# Shaping a minibinder against a Stappiaceae solute-binding protein

A loop tryptophan, flanked by a valine and a phenylalanine, marks this site on a family 3 bacterial extracellular solute-binding protein from Stappiaceae. Facing it is a helical minibinder of 63 residues. Every structure and binding outcome described here is computed, not measured.

Target sequence: MSLVLVSVLAVTPNGFAGTRSCDQIRINGSNVWFPISIRHEGAENLSGVFPDLAQKIFRSMQVDVAFGAEVPWKRVFVQLESGEIDMVAGAYHTKDRARNYVLSSPVIKEPVAIFVRADMTDRPGSLDELIGLQGLAPFGATFGEEFDNFAKEHLTINRQSFDDFSTNMELLVDGKADYLVIARHAGDMMLKDLGVEGQVEALPWPALENSLHYMFSKKSPCLKHISAFQKELEKRVEAGEAANMMKAFNTSTRGQE

Starting binder sequence: MSDDVTEEEFLKEYKKMRRKYIKKMGVDPDDPSAKKLKRQFAMLMSLIMGEGFEDLDDDDLLS

Predicted structure:
């Protein structure tokens, strides 16, 4: 008498693509947002403050990182929305993004600054005190709805072409305008590039306070790691690690690799 | 983009400025060797304009 055991292999109805495990965290980002998220020409992987810091944190959690292929910034959002990637390494906070994605705690603050000549008397202490002054800003730049609406109604801002990256600072130094509205980081680099750090400085109050975050897909199988990632991120940010990485990139290059 | 500037106007100005930047570096902007300078220009623009400013081509006109 022979007993025949018949084994039935059951195929689960869940496809691997629809129920992917978190074997790796899949990260993508901008290719040209120096120094936040960049991809050097010919480089396979992202680098910069946000990709490098995320890689350090996930490696300390024994979570492997996979960087996505180079695609345009608009395509990175399509990847995130679909869950093809788990995380975007660097994005501004917006109400829409906070609703549609899981945003980390703030990593970097990037103020929009107001630069004036160092010898300016009666310096503006608020937006109202810019009324009647002659302002400059880059062509096509926006600074958030609140500032932009106030400026449209009350301020005089001449918007310069960006082939004149240093021209705004030169006009300011030469007394042809009273202030320049620009990202603090960009303005500081322009001061160094022109050698005029002692002649122009940022006001102590920003026109707008931006913050930069990691952004997670709500479809990610790696969402279970967010709490541990957030805890380690906050510790490193409080210790100044992200700010130090920003500073190191800026002192070693002027937008060059 | 700002409410005062269309995407088409911005792209036209962007390409004009990128061309000037490449010429200033002593390179023919129509030569394949300009690719590195186009990328460097996009990085500079992202510094000034913020988030995810890509090296713009015709595909970048998509809304």
């Amino acid at each position: 008498m022979s007993l025949v055991l018949v084994s039935v292999l059951a195929v689960t109805p869940n496809g691997f693509a629809g129920t992917r495990s978190c074997d790796q965290i899949r990260i993508n980002g901008s290719n040209v947002w120096f120094p936040i998220s960049i991809r050097h020409e010919g480089a396979e992987n992202l680098s910069g403050v946000f990709p490098d810091l995320a890689q350090k944190i996930f490696r300390s959690m024994q979570v492997d990182v996979a960087f996505g292929a180079e695609v345009p910034w608009k395509r990175v959002f399509v990847q995130l929305e679909s869950g093809e990637i788990d995380m975007v390494a660097g994005a501004y906070h917006t109400k829409d993004r906070a609703r549609n994605y899981v945003l980390s705690s703030p990593v970097i603050k990037e103020p929009v600054a107001i630069f004036v000549r160092a010898d300016m008397t009666d310096r503006p202490g608020s937006l109202d005190e810019l009324i009647g002054l002659q302002g400059l800003a880059p062509f096509g730049a926006t600074f958030g709805e609140e500032f932009d609406n106030f400026a449209k109604e009350h301020l005089t801002i001449n918007r310069q072409s960006f082939d004149d990256f240093s021209t705004n600072m030169e006009l300011l130094v030469d007394g042809k305008a009273d202030y320049l509205v620009i990202a603090r980081h960009a303005g500081d680099m322009m001061l160094k590039d022109l050698g005029v750090e002692g002649q122009v400085e940022a006001l102590p109050w920003p026109a707008l306070e931006n913050s930069l975050h990691y952004m997670f897909s709500k479809k990610s199988p790696c969402l279970k790691h967010i709490s541990a990632f957030q805890k380690e991120l906050e510790k490193r940010v409080e210790a100044g690690e992200a700010a130090n990485m920003m500073k190191a990139f800026n002192t070693s290059t002027r937008g060059q690799e | 983009m700002s409410d005062d500037v269309t995407e088409e106007e911005f792209l036209k100005e962007y390409k004009k400025m990128r061309r000037k930047y490449i010429k200033k570096m002593g390179v023919d902007p129509d030569d394949p060797s300009a690719k590195k300078l186009k990328r460097q220009f996009a990085m500079l623009m992202s510094l000034i304009m913020g988030e995810g400013f890509e090296d713009l081509d015709d595909d970048d006109l998509l809304s």

## Helix 2 and the flanking contacts

What does Met49→Tyr do in the binder's helix 2?

The modelled interface improves, and this design becomes the current lead. Methionine lies against target Gly140 and Ala141. Tyrosine keeps Ala141, reaches target Pro138 and hydrogen-bonds to the Phe139 backbone, so a ring with a polar tip seems to suit this loop.

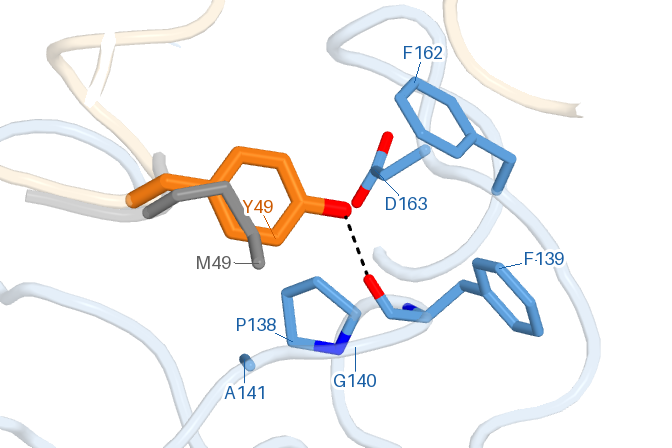
Met49→Tyr beside target Pro138 to Ala141, with the old side chain gray, the new one orange and target residues blue. Throughout, dashed lines are the polar contacts of just the one model drawn; the description keeps to bonds found in a majority of the models.

What happens with Ser2→Asp, Glu13→Lys, Leu47→Ile and Asp58→Glu together?

Predicted binding is stronger, and all four carry forward. Asp2 and Lys13 bond to the target backbone at Gly140 and Gln160 respectively. Ile47 adds target Phe34 to its nonpolar neighbors, while Glu58 forms a salt bridge with target Lys74. No single change can take the credit.

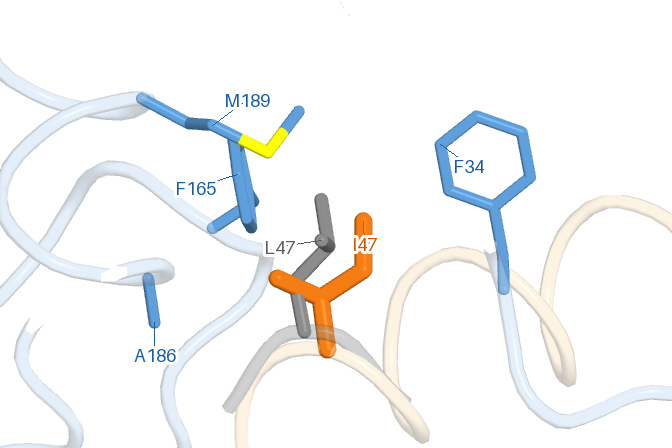
Leu47→Ile among target Phe34, Phe165, Ala186 and Met189.

How do Asp3→Phe, Glu9→Asp, Lys36→Gln and Arg39→Gly fare?

The modelled interface deteriorates, so the current lead stays. Salt bridges from binder positions 3 and 39 to target Lys152 and Glu70 disappear, as does a bond to the backbone of the target's own Arg39. Glycine may also loosen helix 2.

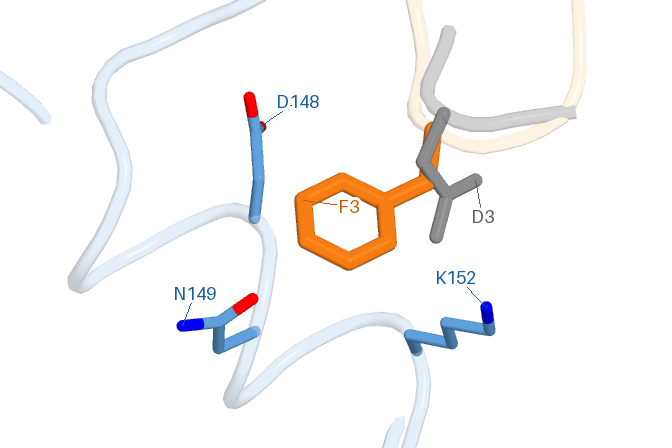
Asp3→Phe near target Asp148, Asn149 and Lys152.

## Helix 3 and the target's tryptophans

What comes of Glu54→Leu in helix 3?

This design is expected to be a stronger binder and becomes the current lead. Glutamate hydrogen-bonds to target Ser30 and Asn31. Leucine gives up those bonds, keeps target Val32 and Trp73, and adds Trp33. These nonpolar surroundings probably favor a side chain with no charge to strip of water.

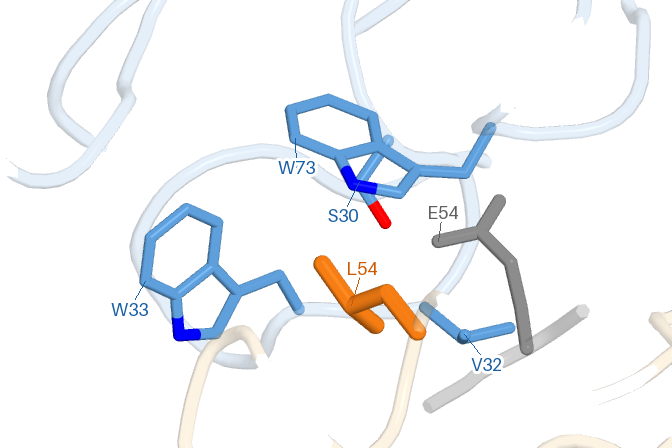
Glu54→Leu by target Val32, Trp33 and Trp73, with the old binder overlaid on the new pose.

And Leu54→Asp at the same position?

Predicted binding is much weaker, and leucine stays. Aspartate restores the bonds to target Ser30 and Asn31 but loses Trp33. Both acids trail leucine, suggesting that nonpolar contact is worth more here than those hydrogen bonds.

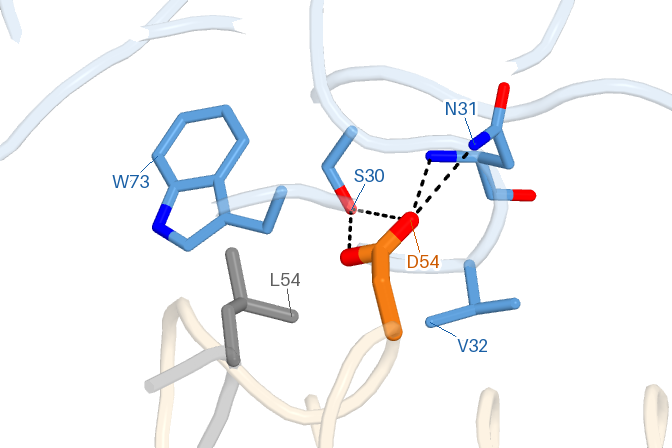
Leu54→Asp by target Ser30, Asn31, Val32 and Trp73, with the binders overlaid.

What if Leu54→Asp comes with Asp3→Glu, Lys13→Met and Met43→Gln?

The modelled interface deteriorates sharply, and the set is dropped. Asp54 again misses target Trp33, Gln43 loses methionine's contacts with target Phe34 and Ile38, and Met13 retains only target Phe139. The aspartate could explain much of this, given its effect alone.

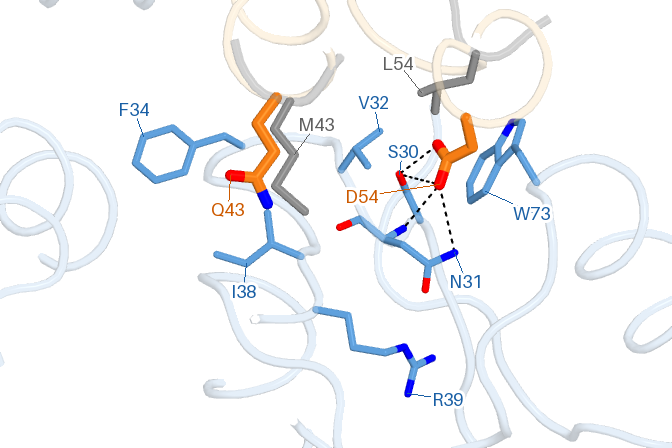
Leu54→Asp and Met43→Gln near target Val32, Phe34, Ile38 and Trp73, with the binders overlaid.

## The central helices and their neighbors

How does Tyr49→Asn compare with the current lead?

It is expected to be a weaker binder, so tyrosine remains. Asparagine only grazes target Phe139 and Ala141, losing the Pro138 contact and the backbone bond. It is probably too short to serve this loop.

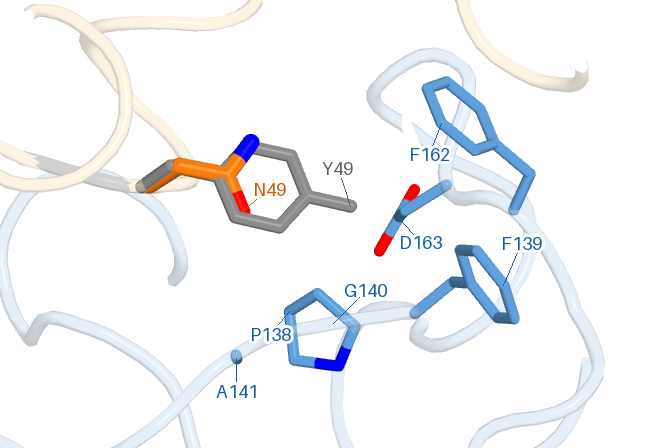
Tyr49→Asn beside target Pro138, Phe139 and Ala141.

What follows from Asp2→Phe, Phe10→Glu, Glu51→Met and Glu58→Asp?

Predicted binding is far weaker, and none is kept. The binder cannot be placed reliably, so no new contacts explain the result. In the current lead, Phe10 rests against target Phe139 and Phe162, and Glu51 pairs with target Arg97; losing either interaction could matter.

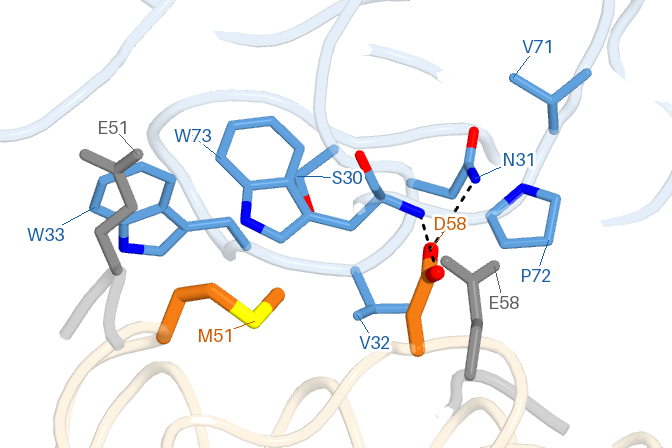
Glu51→Met and Glu58→Asp with target Val32, Trp33, Pro72 and Trp73.

What is the effect of Ile48→Phe in helix 2?

Predicted binding is about the same, and isoleucine stays. The ring keeps target Phe165, Ile182 and Met190 while exchanging Pro138 and Asp163 for Ala186 and Met189. This patch apparently accepts either nonpolar shape.

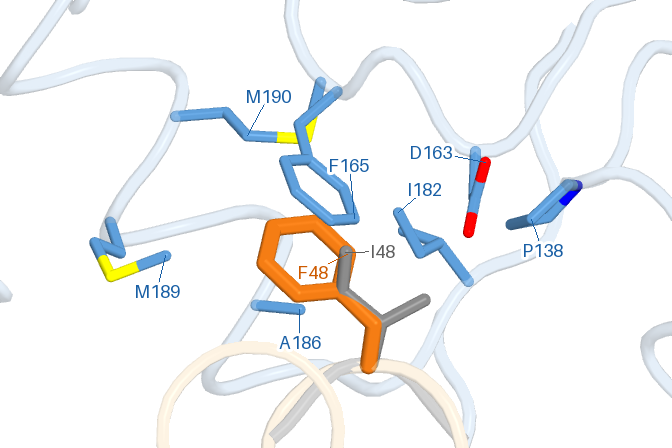
Ile48→Phe among target Phe165, Ile182, Ala186, Met189 and Met190.

Where does Gln40→Ser, on the same helix, leave the design?

The modelled interface is essentially unchanged, and the current lead stands. Neither side chain makes lasting contact with the target, which probably explains the tie.

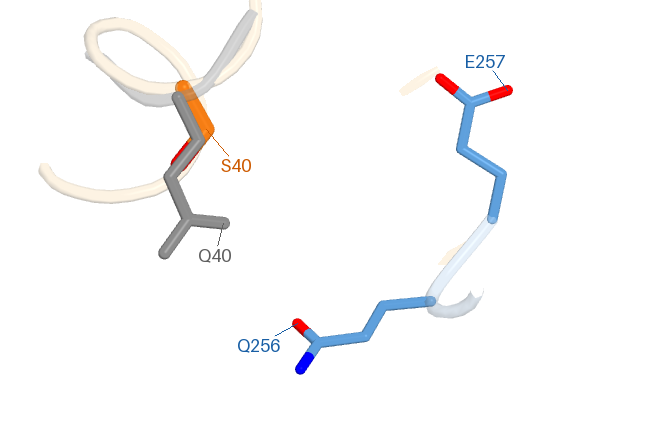
Gln40→Ser with target Gln256 and Glu257.

What do Phe10→Asp, Ile48→Gln, Glu51→Arg and Leu54→His do together?

The modelled interface deteriorates greatly, and all are discarded. The binder shifts: Asp10 loses target Phe162, and Gln48 retains only target Met190. Arg51 cannot pair with the likewise positive target Arg97, although His54 still reaches both tryptophans. This round cannot separate the charge reversal from the loss of nonpolar side chains.

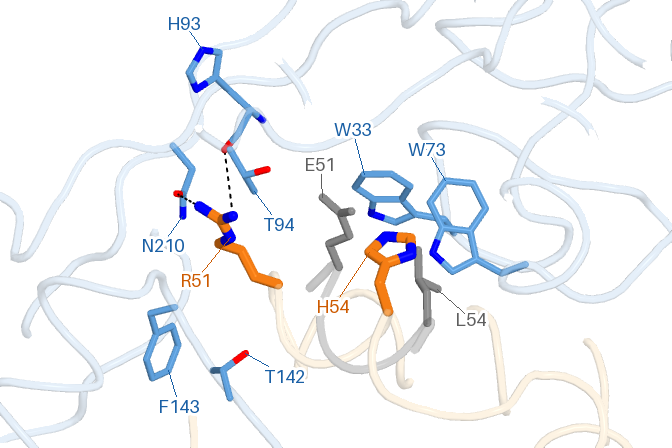
Glu51→Arg and Leu54→His near target Trp33, Trp73, His93 and Asn210, with the binders overlaid.

## From the binder's N-terminus to the center

What about Met1→His at the start of the chain?

Predicted binding holds roughly level, and methionine is retained. The backbone bond from position 1 to target Thr142 disappears, suggesting that it contributes little.

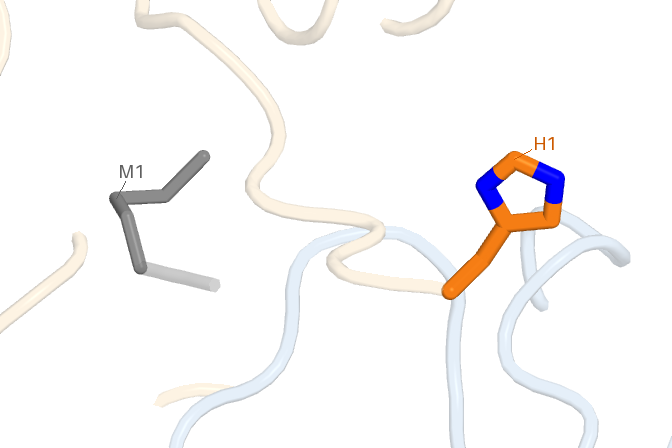
Met1→His with the binders overlaid and no target residue near enough to draw.

How does the design respond to Lys13→Met, Tyr14→Phe, Lys36→Glu and Leu54→Asp?

It is expected to be a much weaker binder and is set aside. Binder positions 13 and 14 both lose target Phe162, and Glu36 brings a like charge near target Glu41. Asp54, already costly alone, loses target Val32 and Trp33.

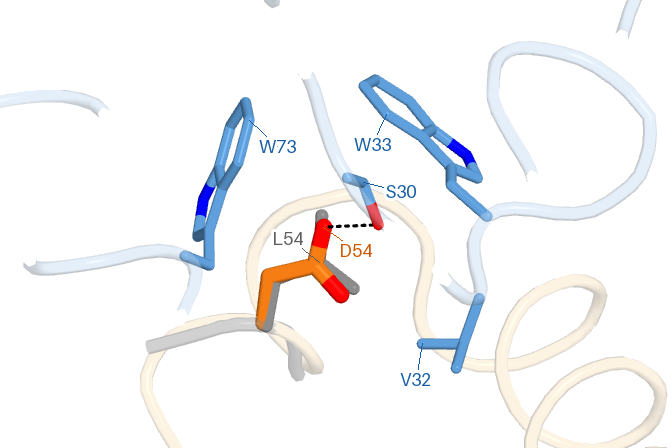
Leu54→Asp with target Ser30, Val32, Trp33 and Trp73.

What does Gln40→Glu bring?

The modelled interface stays much as it is, so the change is not adopted. Like glutamine and serine, glutamate has no stable target partner here, and its charge seems to matter little.

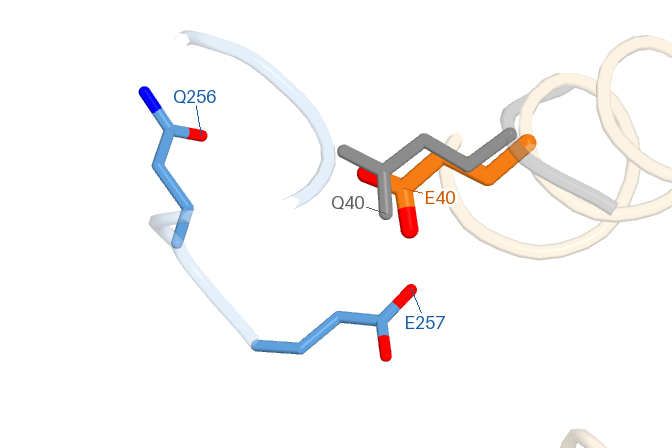
Gln40→Glu with target Gln256 and Glu257.

What results from Phe10→Met, Lys35→Asn, Tyr49→Val and Glu51→Tyr?

Predicted binding is much weaker, leaving the current lead in place. Tyr51 touches target Tyr92 but loses both tryptophans and Arg97, while Val49 reaches only target Ala141. Met10 gives up target Phe162, and Asn35 lacks the salt bridge to target Glu41. Any of these losses may contribute.

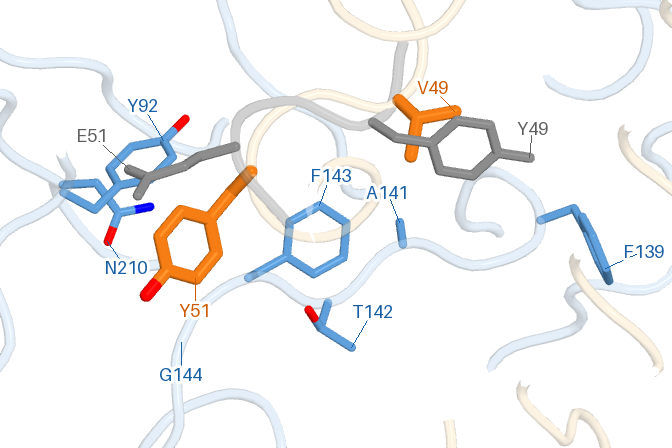
Glu51→Tyr and Tyr49→Val near target Tyr92, Phe139 and Ala141, with the binders overlaid.

How do Ile47→Asn, Ile48→Trp, Asp55→Met and Glu58→Arg turn out?

The modelled interface deteriorates severely, and none carries forward. Asn47 only brushes the nonpolar patch that isoleucine covers, and Trp48 keeps just target Met190, perhaps because it is too bulky where phenylalanine fits. Binder positions 55 and 58 also lose their hydrogen bonds.

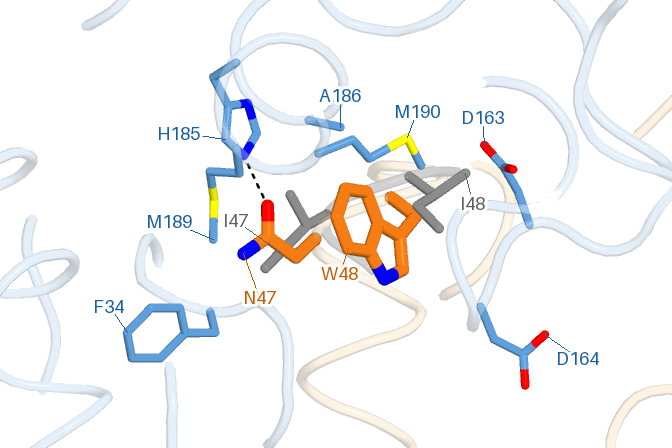
Ile48→Trp and Ile47→Asn near target Phe34, Ala186, Met189 and Met190.

What happens with Asp2→Gln, Ser46→Val, Ile47→Tyr and Glu51→Met?

Predicted binding is weaker, and the set is not kept. Gln2 and Tyr47 find new contacts, but Val46 loses serine's bonds to the target backbone at Val32 and Phe34. Met51 keeps the target's tryptophans while losing Tyr92 and Arg97. The missing polar interactions plausibly outweigh the gains.

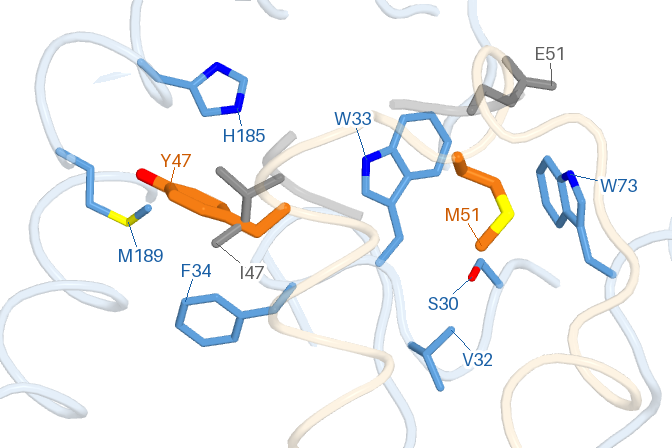
Ile47→Tyr and Glu51→Met near target Trp33, Phe34, Trp73 and His185.

## The whole interface

The best design comes from round 4 and carries Ser2→Asp, Glu13→Lys, Leu47→Ile, Met49→Tyr, Glu54→Leu and Asp58→Glu. Its interface is modelled with confidence, and its predicted binding is far stronger than the starting design's.

Final binder sequence: MDDDVTEEEFLKKYKKMRRKYIKKMGVDPDDPSAKKLKRQFAMLMSIIYGEGFLDLDEDDLLS

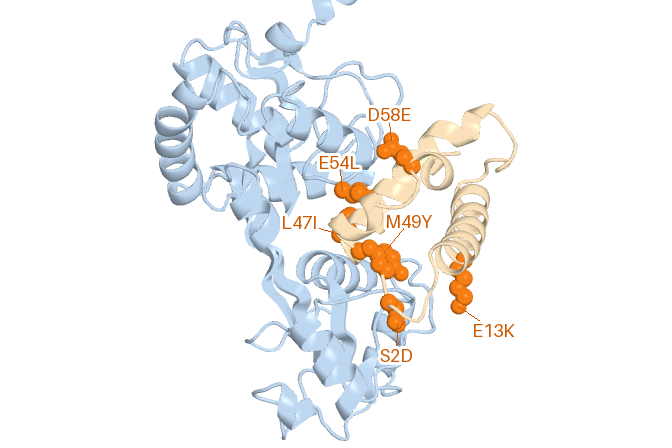
The final complex, with the target pale blue, the binder pale orange and side chains that differ from the start as orange spheres.

What does this target want from a binder?

The predictions most clearly favor two binder residues, each tested alone: a nonpolar Leu54 against target Val32, Trp33 and Trp73, and a Tyr49 long enough to cover target Pro138 and bond to the Phe139 backbone. Binder position 48 accepts isoleucine or phenylalanine against target Phe165, Ile182 and Met190.

Less certainly, because the evidence comes from grouped changes, they favor an aromatic Phe10 against target Phe139 and Phe162, nonpolar Met43 and Ile47 beside target Phe34, and a small hydrogen-bonding Ser46. Likewise, binder Glu51 and Arg39 appear to suit the opposite charges of target Arg97 and Glu70.

Binder positions 1 and 40 tolerate the changes tried. The predictions disfavor acids at 54, a short polar residue at 49, and combinations that make the nonpolar contacts polar or remove the glutamate at 51.